# Designing an antibody Fv against an Acinetobacter baumannii oxidoreductase

The target is an SDR family NAD(P)-dependent oxidoreductase from Acinetobacter baumannii, possibly just one domain of it. The site spans a strand and neighbouring helices and loops, mixing hydrophobic and charged side chains.

Target sequence: MKKITKQNILITGASSGVGKMLVKELKSVFNIVTISRRVENIIKDNPEVMAYSCDVSNKVELLETLDLINRKVGHCSYIINCAGVLDAGLSSFTNI

Starting Fv: VH: EVKLVESGGGLVQPGGSLSLSCAASGFTFSDHAMTWVRQPPGKALEWLALIYSKSMGYTTEYSASVKGRFTISRDNSQSILYLQMNALRAEDSATYYCTRDRYSLPFLEYWGQGTTLTVSS VL: DIQMTQSPASLSVSVGETVTITCRATKNVNFNVAWYQQKQGRSPQLLVYAADFLKDGVPSRFSGSGSGTQFSLRINSLQSEDFGNYYCQHTRMSPYTFGGGTKLEIK

Predicted complex (target, then binder):
């Protein structure tokens, strides 16, 4: 029997709007990690999701959070940035 | 060197008020969430209140045990964390610790030496 | 709120032994658990974060493990300086509650 490991996906801006809908739609297929300023509602609605509180516009905070994610869950196959900010740290994380 | 020094503890009668402070040095104060934790004599650690970093808007969270009676605040120009404690009760007697997170990750990376509050009549 | 139940409440062991302290969360916290050591008369110090990452400078005889709701702190080859109190804490969401503690006494 072939074992299929769920791929990891990082979603930023996951607390509202498109990001929130993506978490809901993708959580059955992917291991979801989220970054958003507030995590309480994400966790309440999605207890299985690895949600981290972080402002993606703060480079030091973002890099610390991404380091934790990488060391704990490893490579993310996909990144969906719904926070609307491109950051060098997030770009580095997307480069395999 | 990260340094956290609490002060302002003492003896207070039930129903009284007291303000604790924590002087912070050795890091950029506004980049970090700060937390108060207390420990009654011979008892376990109790998480009390958190104030977030500048990037998180300095918002606050409280345990149910102190919400409405205690107020956490910060003076970012002087690098001082505060805890205003009102309507004090005997069960508030404890050593109070000032703590710092790792940026906004909520584990308590650095701790002060503590300051002791005793509430008795 | 998420509660942490820690066991045992106390242990009395000899230098050189291996000990394991456990902590159970009432809800899934993924790997969001920290462990602290508090020596007699001193402030707590962080040992482990994210369930199994050692803080820099913590001796490798300490290790954390677990995920979800079950977590452990293991101390191999116990040293005389390891006695004191140990606390777990979940770091999933506010309030970030602590376990009840484990007193580790060295014979």
């Amino acid at each position: 029997m072939k074992k299929i490991t769920k791929q990891n996906i990082l979603i930023t801006g996951a607390s509202s709007g498109v990001g929130k809908m993506l978490v809901k739609e993708l959580k059955s297929v992917f291991n979801i990690v989220t970054i958003s300023r507030r995590v309480e509602n994400i966790i309440k609605d999605n207890p299985e999701v690895m949600a981290y509180s972080c402002d993606v516009s703060n480079k030091v905070e973002l890099l610390e959070t991404l380091d934790l994610i990488n060391r704990k869950v490893g490579h993310c196959s996909y990144i969906i940035n719904c926070a609307g900010v491109l950051d060098a740290g997030l770009s580095s994380f997307t480069n395999i | 060197e990260v340094k956290l020094v609490e002060s302002g503890g003492g003896l207070v009668q039930p129903g009284g008020s007291l303000s604790l402070s924590c002087a912070a040095s050795g890091f950029t104060f506004s980049d970090h969430a700060m937390t108060w934790v207390r420990q009654p004599p011979g008892k376990a650690l109790e998480w009390l209140a958190l104030i977030y970093s500048k990037s998180m808007g300095y918002t606050t969270e409280y345990s149910a045990s102190v919400k409405g009676r205690f107020t956490i605040s910060r003076d970012n120009s002087q690098s001082i964390l505060y805890l205003q404690m009102n309507a004090l009760r005997a069960e508030d007697s404890a050593t109070y610790y000032c703590t710092r997170d790792r940026y906004s990750l909520p584990f308590l990376e650095y701790w002060g030496q503590g300051t002791t509050l005793t509430v008795s009549s | 709120d998420i509660q942490m139940t820690q066991s045992p409440a106390s242990l009395s062991v000899s230098v050189g032994e291996t000990v394991t302290i456990t902590c159970r969360a009432t809800k899934n916290v993924n790997f969001n658990v920290a462990w602290y050591q508090q020596k007699q008369g001193r402030s707590p110090q962080l040992l482990v974060y994210a369930a199994d990452f050692l803080k820099d400078g913590v001796p490798s005889r300490f290790s954390g493990s677990g995920s979800g709701t079950q977590f452990s702190l293991r101390i191999n080859s116990l040293q005389s300086e390891d006695f004191g109190n140990y606390y777990c804490q979940h770091t999933r969401m506010s309030p970030y509650t602590f376990g009840g503690g484990t007193k580790l006494e060295i014979k």

Numbering is sequential along each chain, not by an antibody scheme. All structures and outcomes here come from computation rather than experiment.

## Mutant 1

Heavy-chain M56F comes with light-chain F31Y. M56 rests against target R37 and C54, and F31 against target M50, Y52 and K72. This binder is predicted to engage the target far less tightly than the starting design. No reliable pose emerges; either larger side chain may crowd its site.

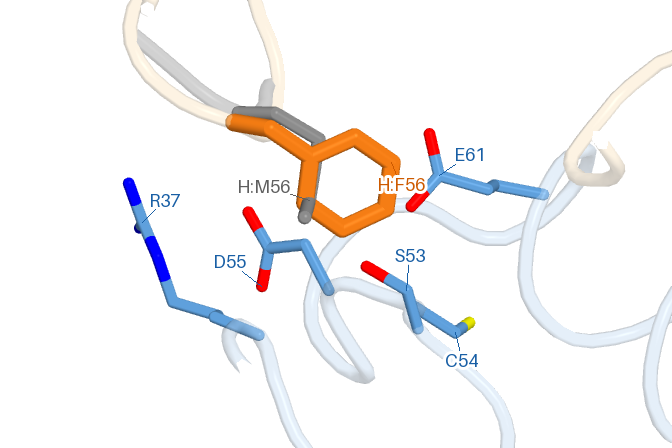
Heavy-chain M56F overlaid on the starting pose near target R37, C54 and D55, with the old side chain gray, the new one orange and target residues blue. Dashes in these pictures mark polar contacts in a single prediction; a bond that most other predictions lack is treated as absent in the text.

## Mutant 2

Heavy-chain S55A and R102K join light-chain Y49K. S55 hydrogen-bonds to target R37 and E61, R102 grazes target E64, and Y49 contacts target L68 and R71. Predicted binding drops sharply, and the complex cannot be modelled confidently. Losing the serine hydroxyl or placing lysine near target R71 could be responsible.

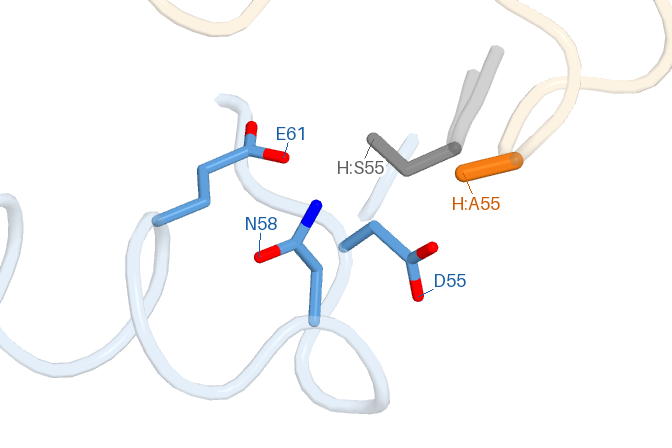
Heavy-chain S55A beside target D55, N58 and E61.

## Mutant 3

Heavy-chain Y103H accompanies light-chain N28R. Y103 lies on target V60, E61 and E64, while N28 hydrogen-bonds to the backbone of target P47. With both changes, computed affinity falls steeply. Without a dependable pose, the cause stays open.

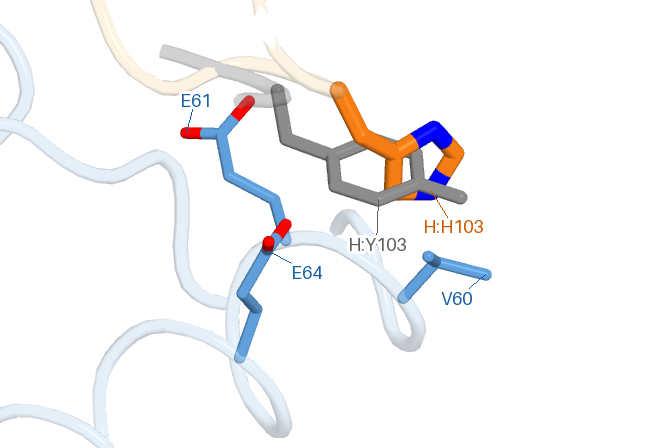
Heavy-chain Y103H beside target V60, E61 and E64.

## Mutant 4

Light-chain N30F replaces an asparagine touching target M50. In the predictions this binder outperforms the running best, and the change is carried forward. The ring covers target E48, V49 and M50, and light-chain N32 gains a hydrogen bond to target Y52. Burying more surface around the methionine probably helps.

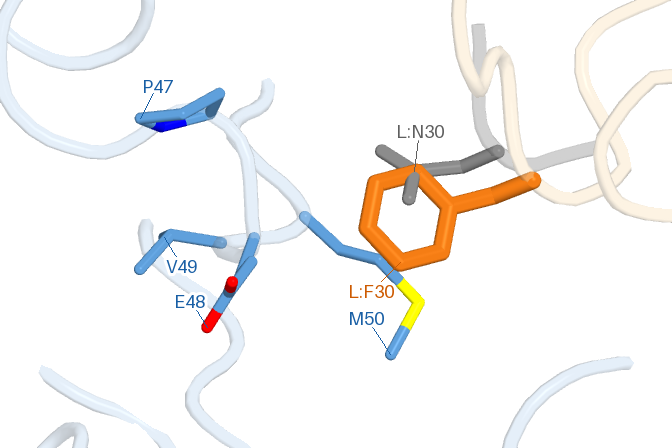
Light-chain N30F beside target E48, V49 and M50.

## Mutant 5

Heavy-chain Y103F and L105S come with light-chain F31H. Y103 touches target V60 and E64, L105 touches target E64 and L68, and F31 sits among target Y52, L68, K72 and V73. Relative to the running best, the modelled association weakens greatly. The pose is uncertain, but making hydrophobic contact residues polar is a plausible cause.

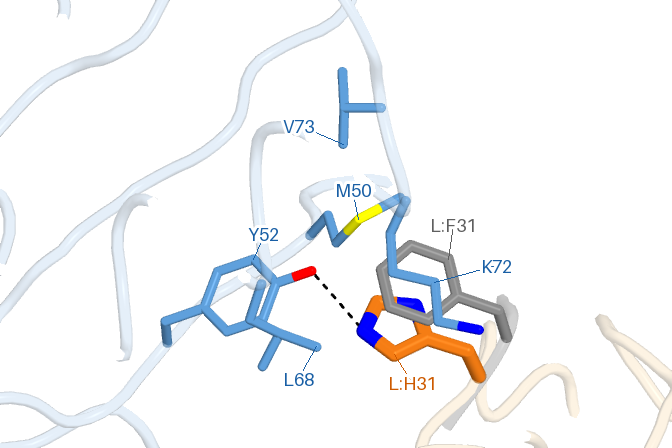
Light-chain F31H among target Y52, L68, K72 and V73.

## Mutant 6

Light-chain F31E alone replaces the ring among target Y52, L68, K72 and V73. The binder is expected to engage less tightly than the running best. Glutamate keeps only the K72 contact, and light-chain N32 loses its bond to target Y52. Despite the lysine, this patch seems to prefer a nonpolar partner.

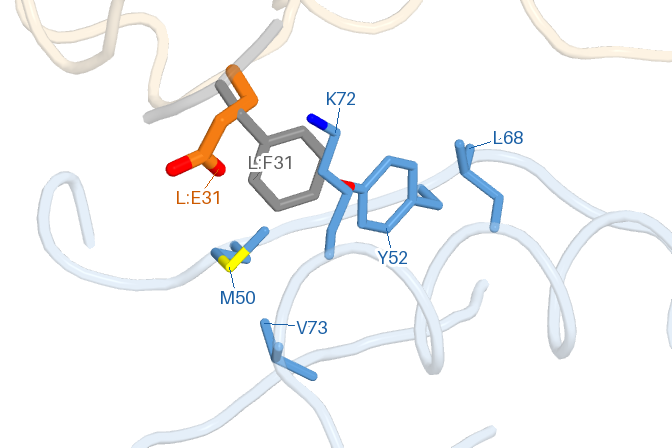
Light-chain F31E among target Y52, L68, K72 and V73.

## Mutant 7

Heavy-chain S55N and Y103H are combined. S55 contacts target R37, D55 and E61, and Y103 contacts target V60 and E64. Predicted binding goes down. N55 hydrogen-bonds to target D55 instead of E61, and H103 trades target V60 for E61. Reduced hydrophobic contact may contribute.

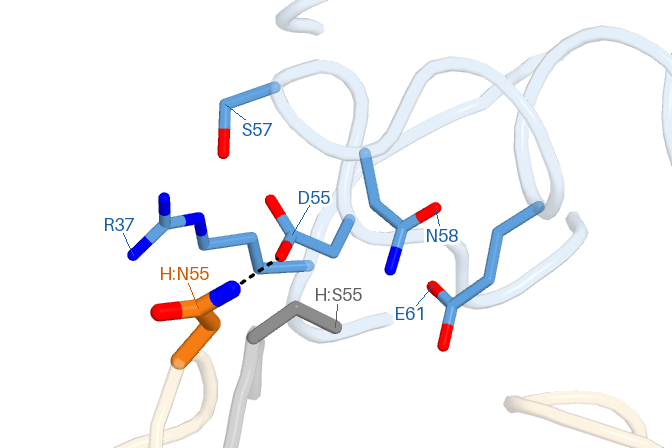
Heavy-chain S55N beside target R37, D55 and E61.

## Mutant 8

Heavy-chain R102K and S104Q join light-chain S94N. R102 forms a salt bridge with target E64, S104 hydrogen-bonds to the backbone of target S53, and S94 brushes target E40. With these in place, computed affinity falls. Q104 bonds to target E61, which perhaps fails to offset the lost salt bridge and backbone bond.

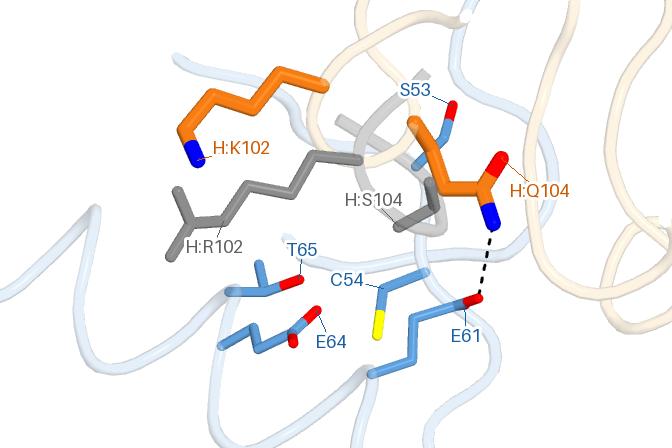
Heavy-chain S104Q and R102K near target S53, E61 and E64.

## Mutant 9

Heavy-chain Y103L accompanies light-chain D52E. Y103 rests on target V60 and E64, and D52 pairs with target K72. The binder is predicted to underperform the running best by a wide margin. Both replacements keep those contacts, although light-chain F31 leaves target L68. The contacts do not explain so large a drop.

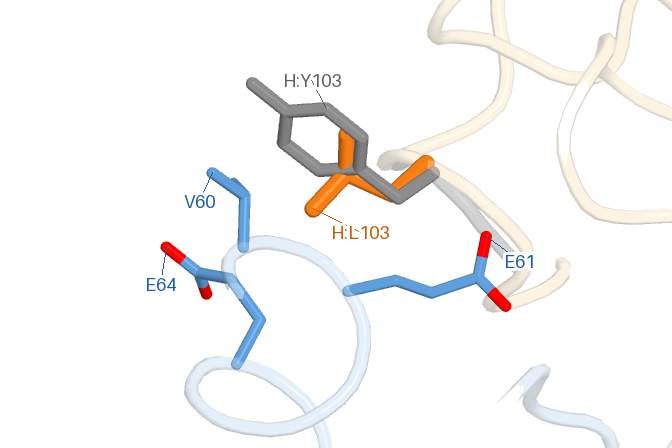
Heavy-chain Y103L beside target V60, E61 and E64.

## Mutant 10

Light-chain N32D and F53L come together. N32 hydrogen-bonds to target Y52, and F53 lies across target L68, R71 and K72. The pair strengthens the modelled association, and both changes are kept.

D32 preserves the bond and L53 stays on target R71 and K72, while target L68 gains light-chain Y49 and loses light-chain F31 as a partner. Added negative charge may suit this basic stretch, but neither change is tested alone.

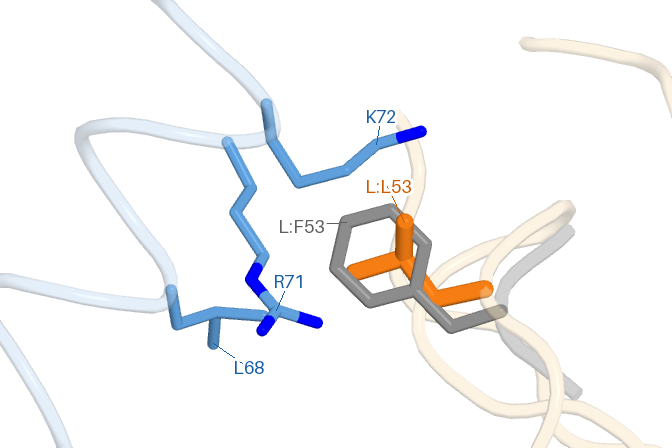
Light-chain F53L beside target L68, R71 and K72.

## Mutant 11

Light-chain F30I and D52A alter the ring on target E48, V49 and M50 and the salt bridge to target K72. Predicted engagement is far looser than for the running best. I30 only skims the surface, A52 makes no lasting contact, and the pose shifts. Losing both anchors probably unsettles the heavy chain too, which sheds contacts.

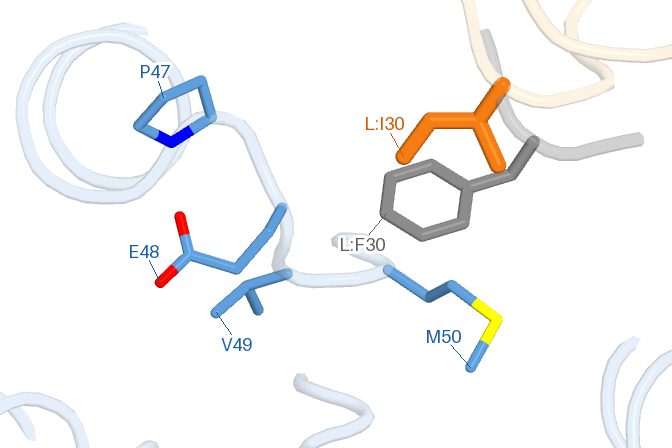
Light-chain F30I beside target P47, E48, V49 and M50.

## Mutant 12

Light-chain M93L changes a residue lying against target E40 and I43. Computed binding is about flat, so the running best stays. Leucine reaches the same residues, suggesting that either nonpolar side chain serves.

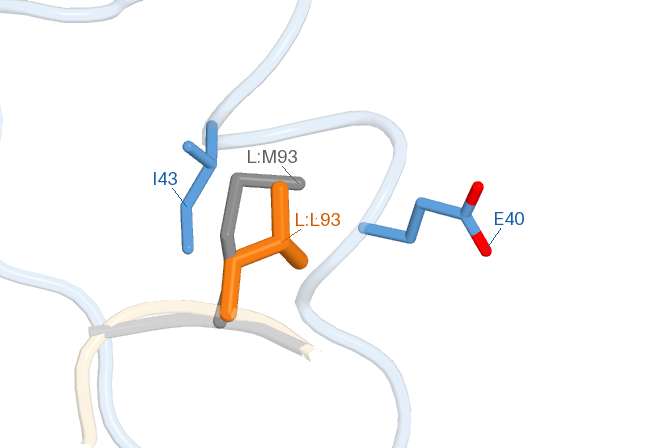
Light-chain M93L beside target E40 and I43.

## Mutant 13

Heavy-chain L105S joins light-chain L53T. L105 sits by target E64 and L68, and L53 by target R71 and K72. When both go in, predicted affinity falls. S105 loses steady contact, and T53 swaps packing for a hydrogen bond to target R71. This helix face appears to favor hydrophobic cover over small polar groups.

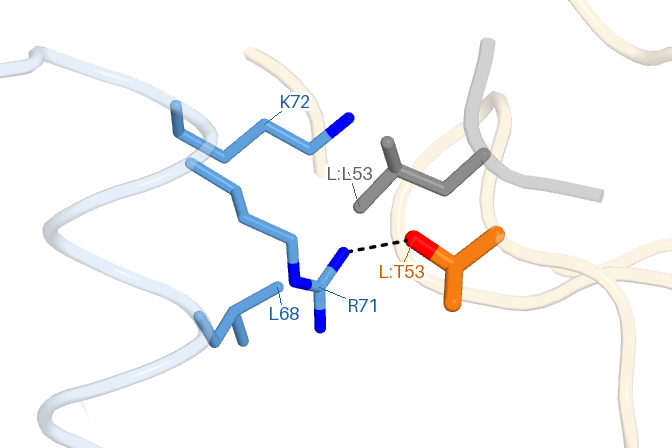
Light-chain L53T beside target L68, R71 and K72.

## Mutant 14

Light-chain Y96F removes a hydroxyl from a residue with no persistent target contact. The modelled binder performs much like the running best and is not adopted. F96 also makes no lasting contact, which likely explains the indifference.

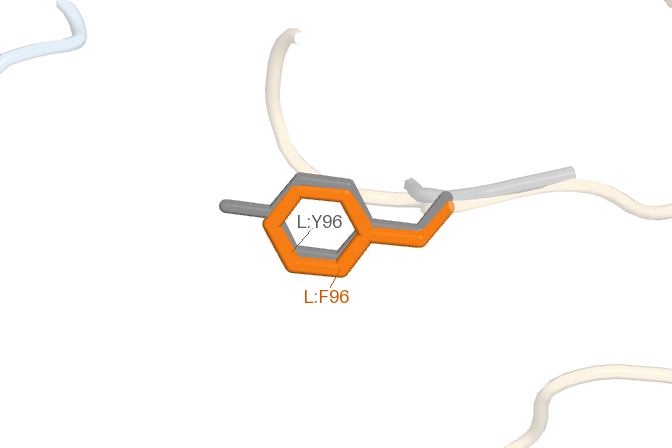
Light-chain Y96F, with no target residue near enough to draw.

## Mutant 15

Light-chain D52N neutralizes the salt-bridge partner of target K72. The predicted association hardly alters, and the running best stands. Asparagine hydrogen-bonds to the same lysine, apparently an adequate substitute.

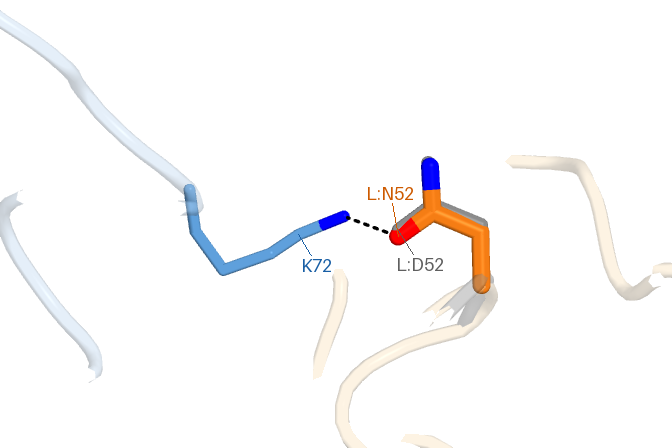
Light-chain D52N beside target K72.

## Mutant 16

Light-chain R92W replaces an arginine that leans on target I43 and hydrogen-bonds to the backbone of target P47 and V49. The binder is predicted to engage less tightly than the running best. Tryptophan touches target I43, M50 and A51, but that packing seems not to repay the lost bonds.

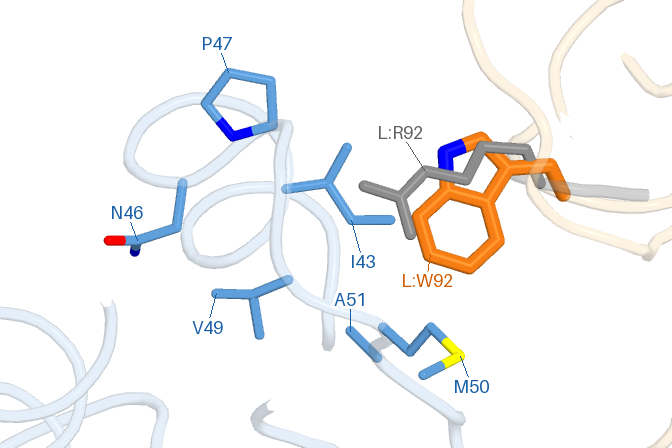
Light-chain R92W near target I43, P47, V49, M50 and A51.

## Mutant 17

Heavy-chain D101N and R102A accompany light-chain M93L. D101 has no stable contact, R102 pairs with target E64, and M93 touches target E40 and I43. Predicted binding goes up, and all three changes are carried forward.

L93 keeps those contacts, while N101 and A102 have no steady ones. Heavy-chain D31, S55 and S104 gain hydrogen bonds to target N58, D55 and E61 respectively, as heavy-chain S53 and S55 lose theirs to target E61. Since M93L alone is neutral, the heavy-chain pair may help by letting the loops resettle.

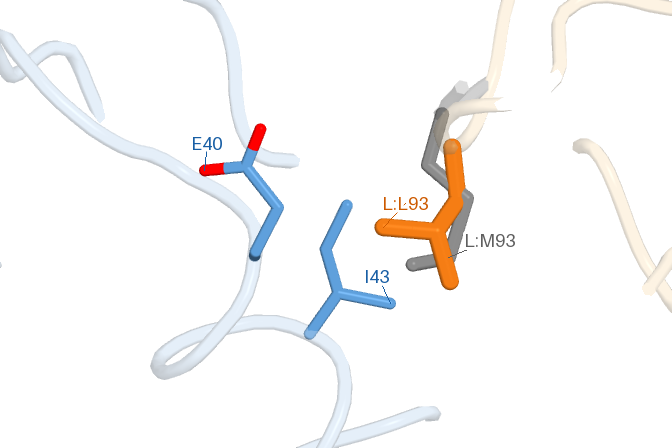
Light-chain M93L next to target E40 and I43.

## Mutant 18

Heavy-chain Y103D joins light-chain Y49W and A50L. Y103 touches target V60 and E61, Y49 touches target L68, and the A50 backbone bonds to target K72. In the predictions this binder greatly underperforms the running best. L50 keeps the bond and reaches target L68, but D103 and W49 disengage. Repulsion between the aspartate and nearby target glutamates is one possible cause.

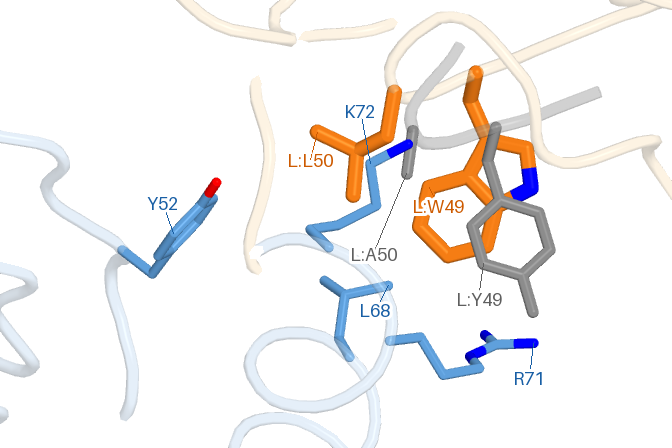
Light-chain A50L and Y49W near target Y52, L68, R71 and K72.

## The resulting design

The overall best is mutant 17, predicted to bind far better than the start. It carries heavy-chain D101N and R102A with light-chain N30F, N32D, F53L and M93L.

Final Fv: VH: EVKLVESGGGLVQPGGSLSLSCAASGFTFSDHAMTWVRQPPGKALEWLALIYSKSMGYTTEYSASVKGRFTISRDNSQSILYLQMNALRAEDSATYYCTRNAYSLPFLEYWGQGTTLTVSS VL: DIQMTQSPASLSVSVGETVTITCRATKNVFFDVAWYQQKQGRSPQLLVYAADLLKDGVPSRFSGSGSGTQFSLRINSLQSEDFGNYYCQHTRLSPYTFGGGTKLEIK

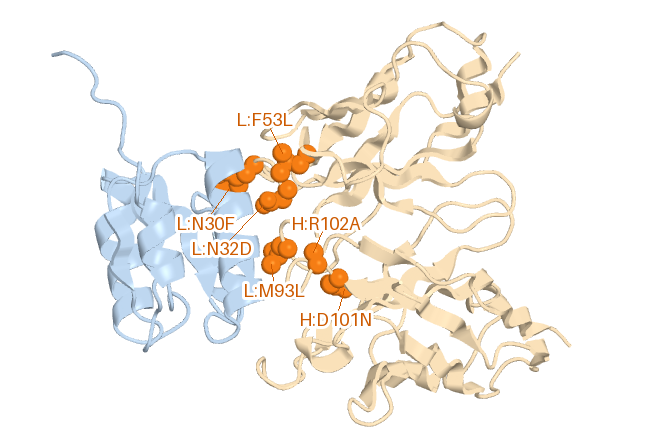
The final complex, with the target pale blue, the binder pale orange and side chains differing from the start as orange spheres.

## What this target wants from a binder

The predictions favor aromatic rings at light-chain 30 and 31, over target M50 and Y52, and arginine at light-chain 92 to bond with the target backbone. Single changes support each of these. Light-chain 52 can meet target K72 with aspartate or asparagine, and light-chain 93 accepts methionine or leucine.

Evidence from combined changes is less certain. It favors leucine at light-chain 53 and heavy-chain 105, aspartate at light-chain 32, tyrosine at heavy-chain 103 and light-chain 49, and small hydrogen-bonding serines at heavy-chain 55 and 104. The salt bridge from heavy-chain 102 appears dispensable, at least alongside heavy-chain D101N.

The predictions argue against making the hydrophobic contacts polar or trading backbone hydrogen bonds for bulk. Replacing heavy-chain Y103 also looks risky: every mutant that does so fares worse, though none changes it alone.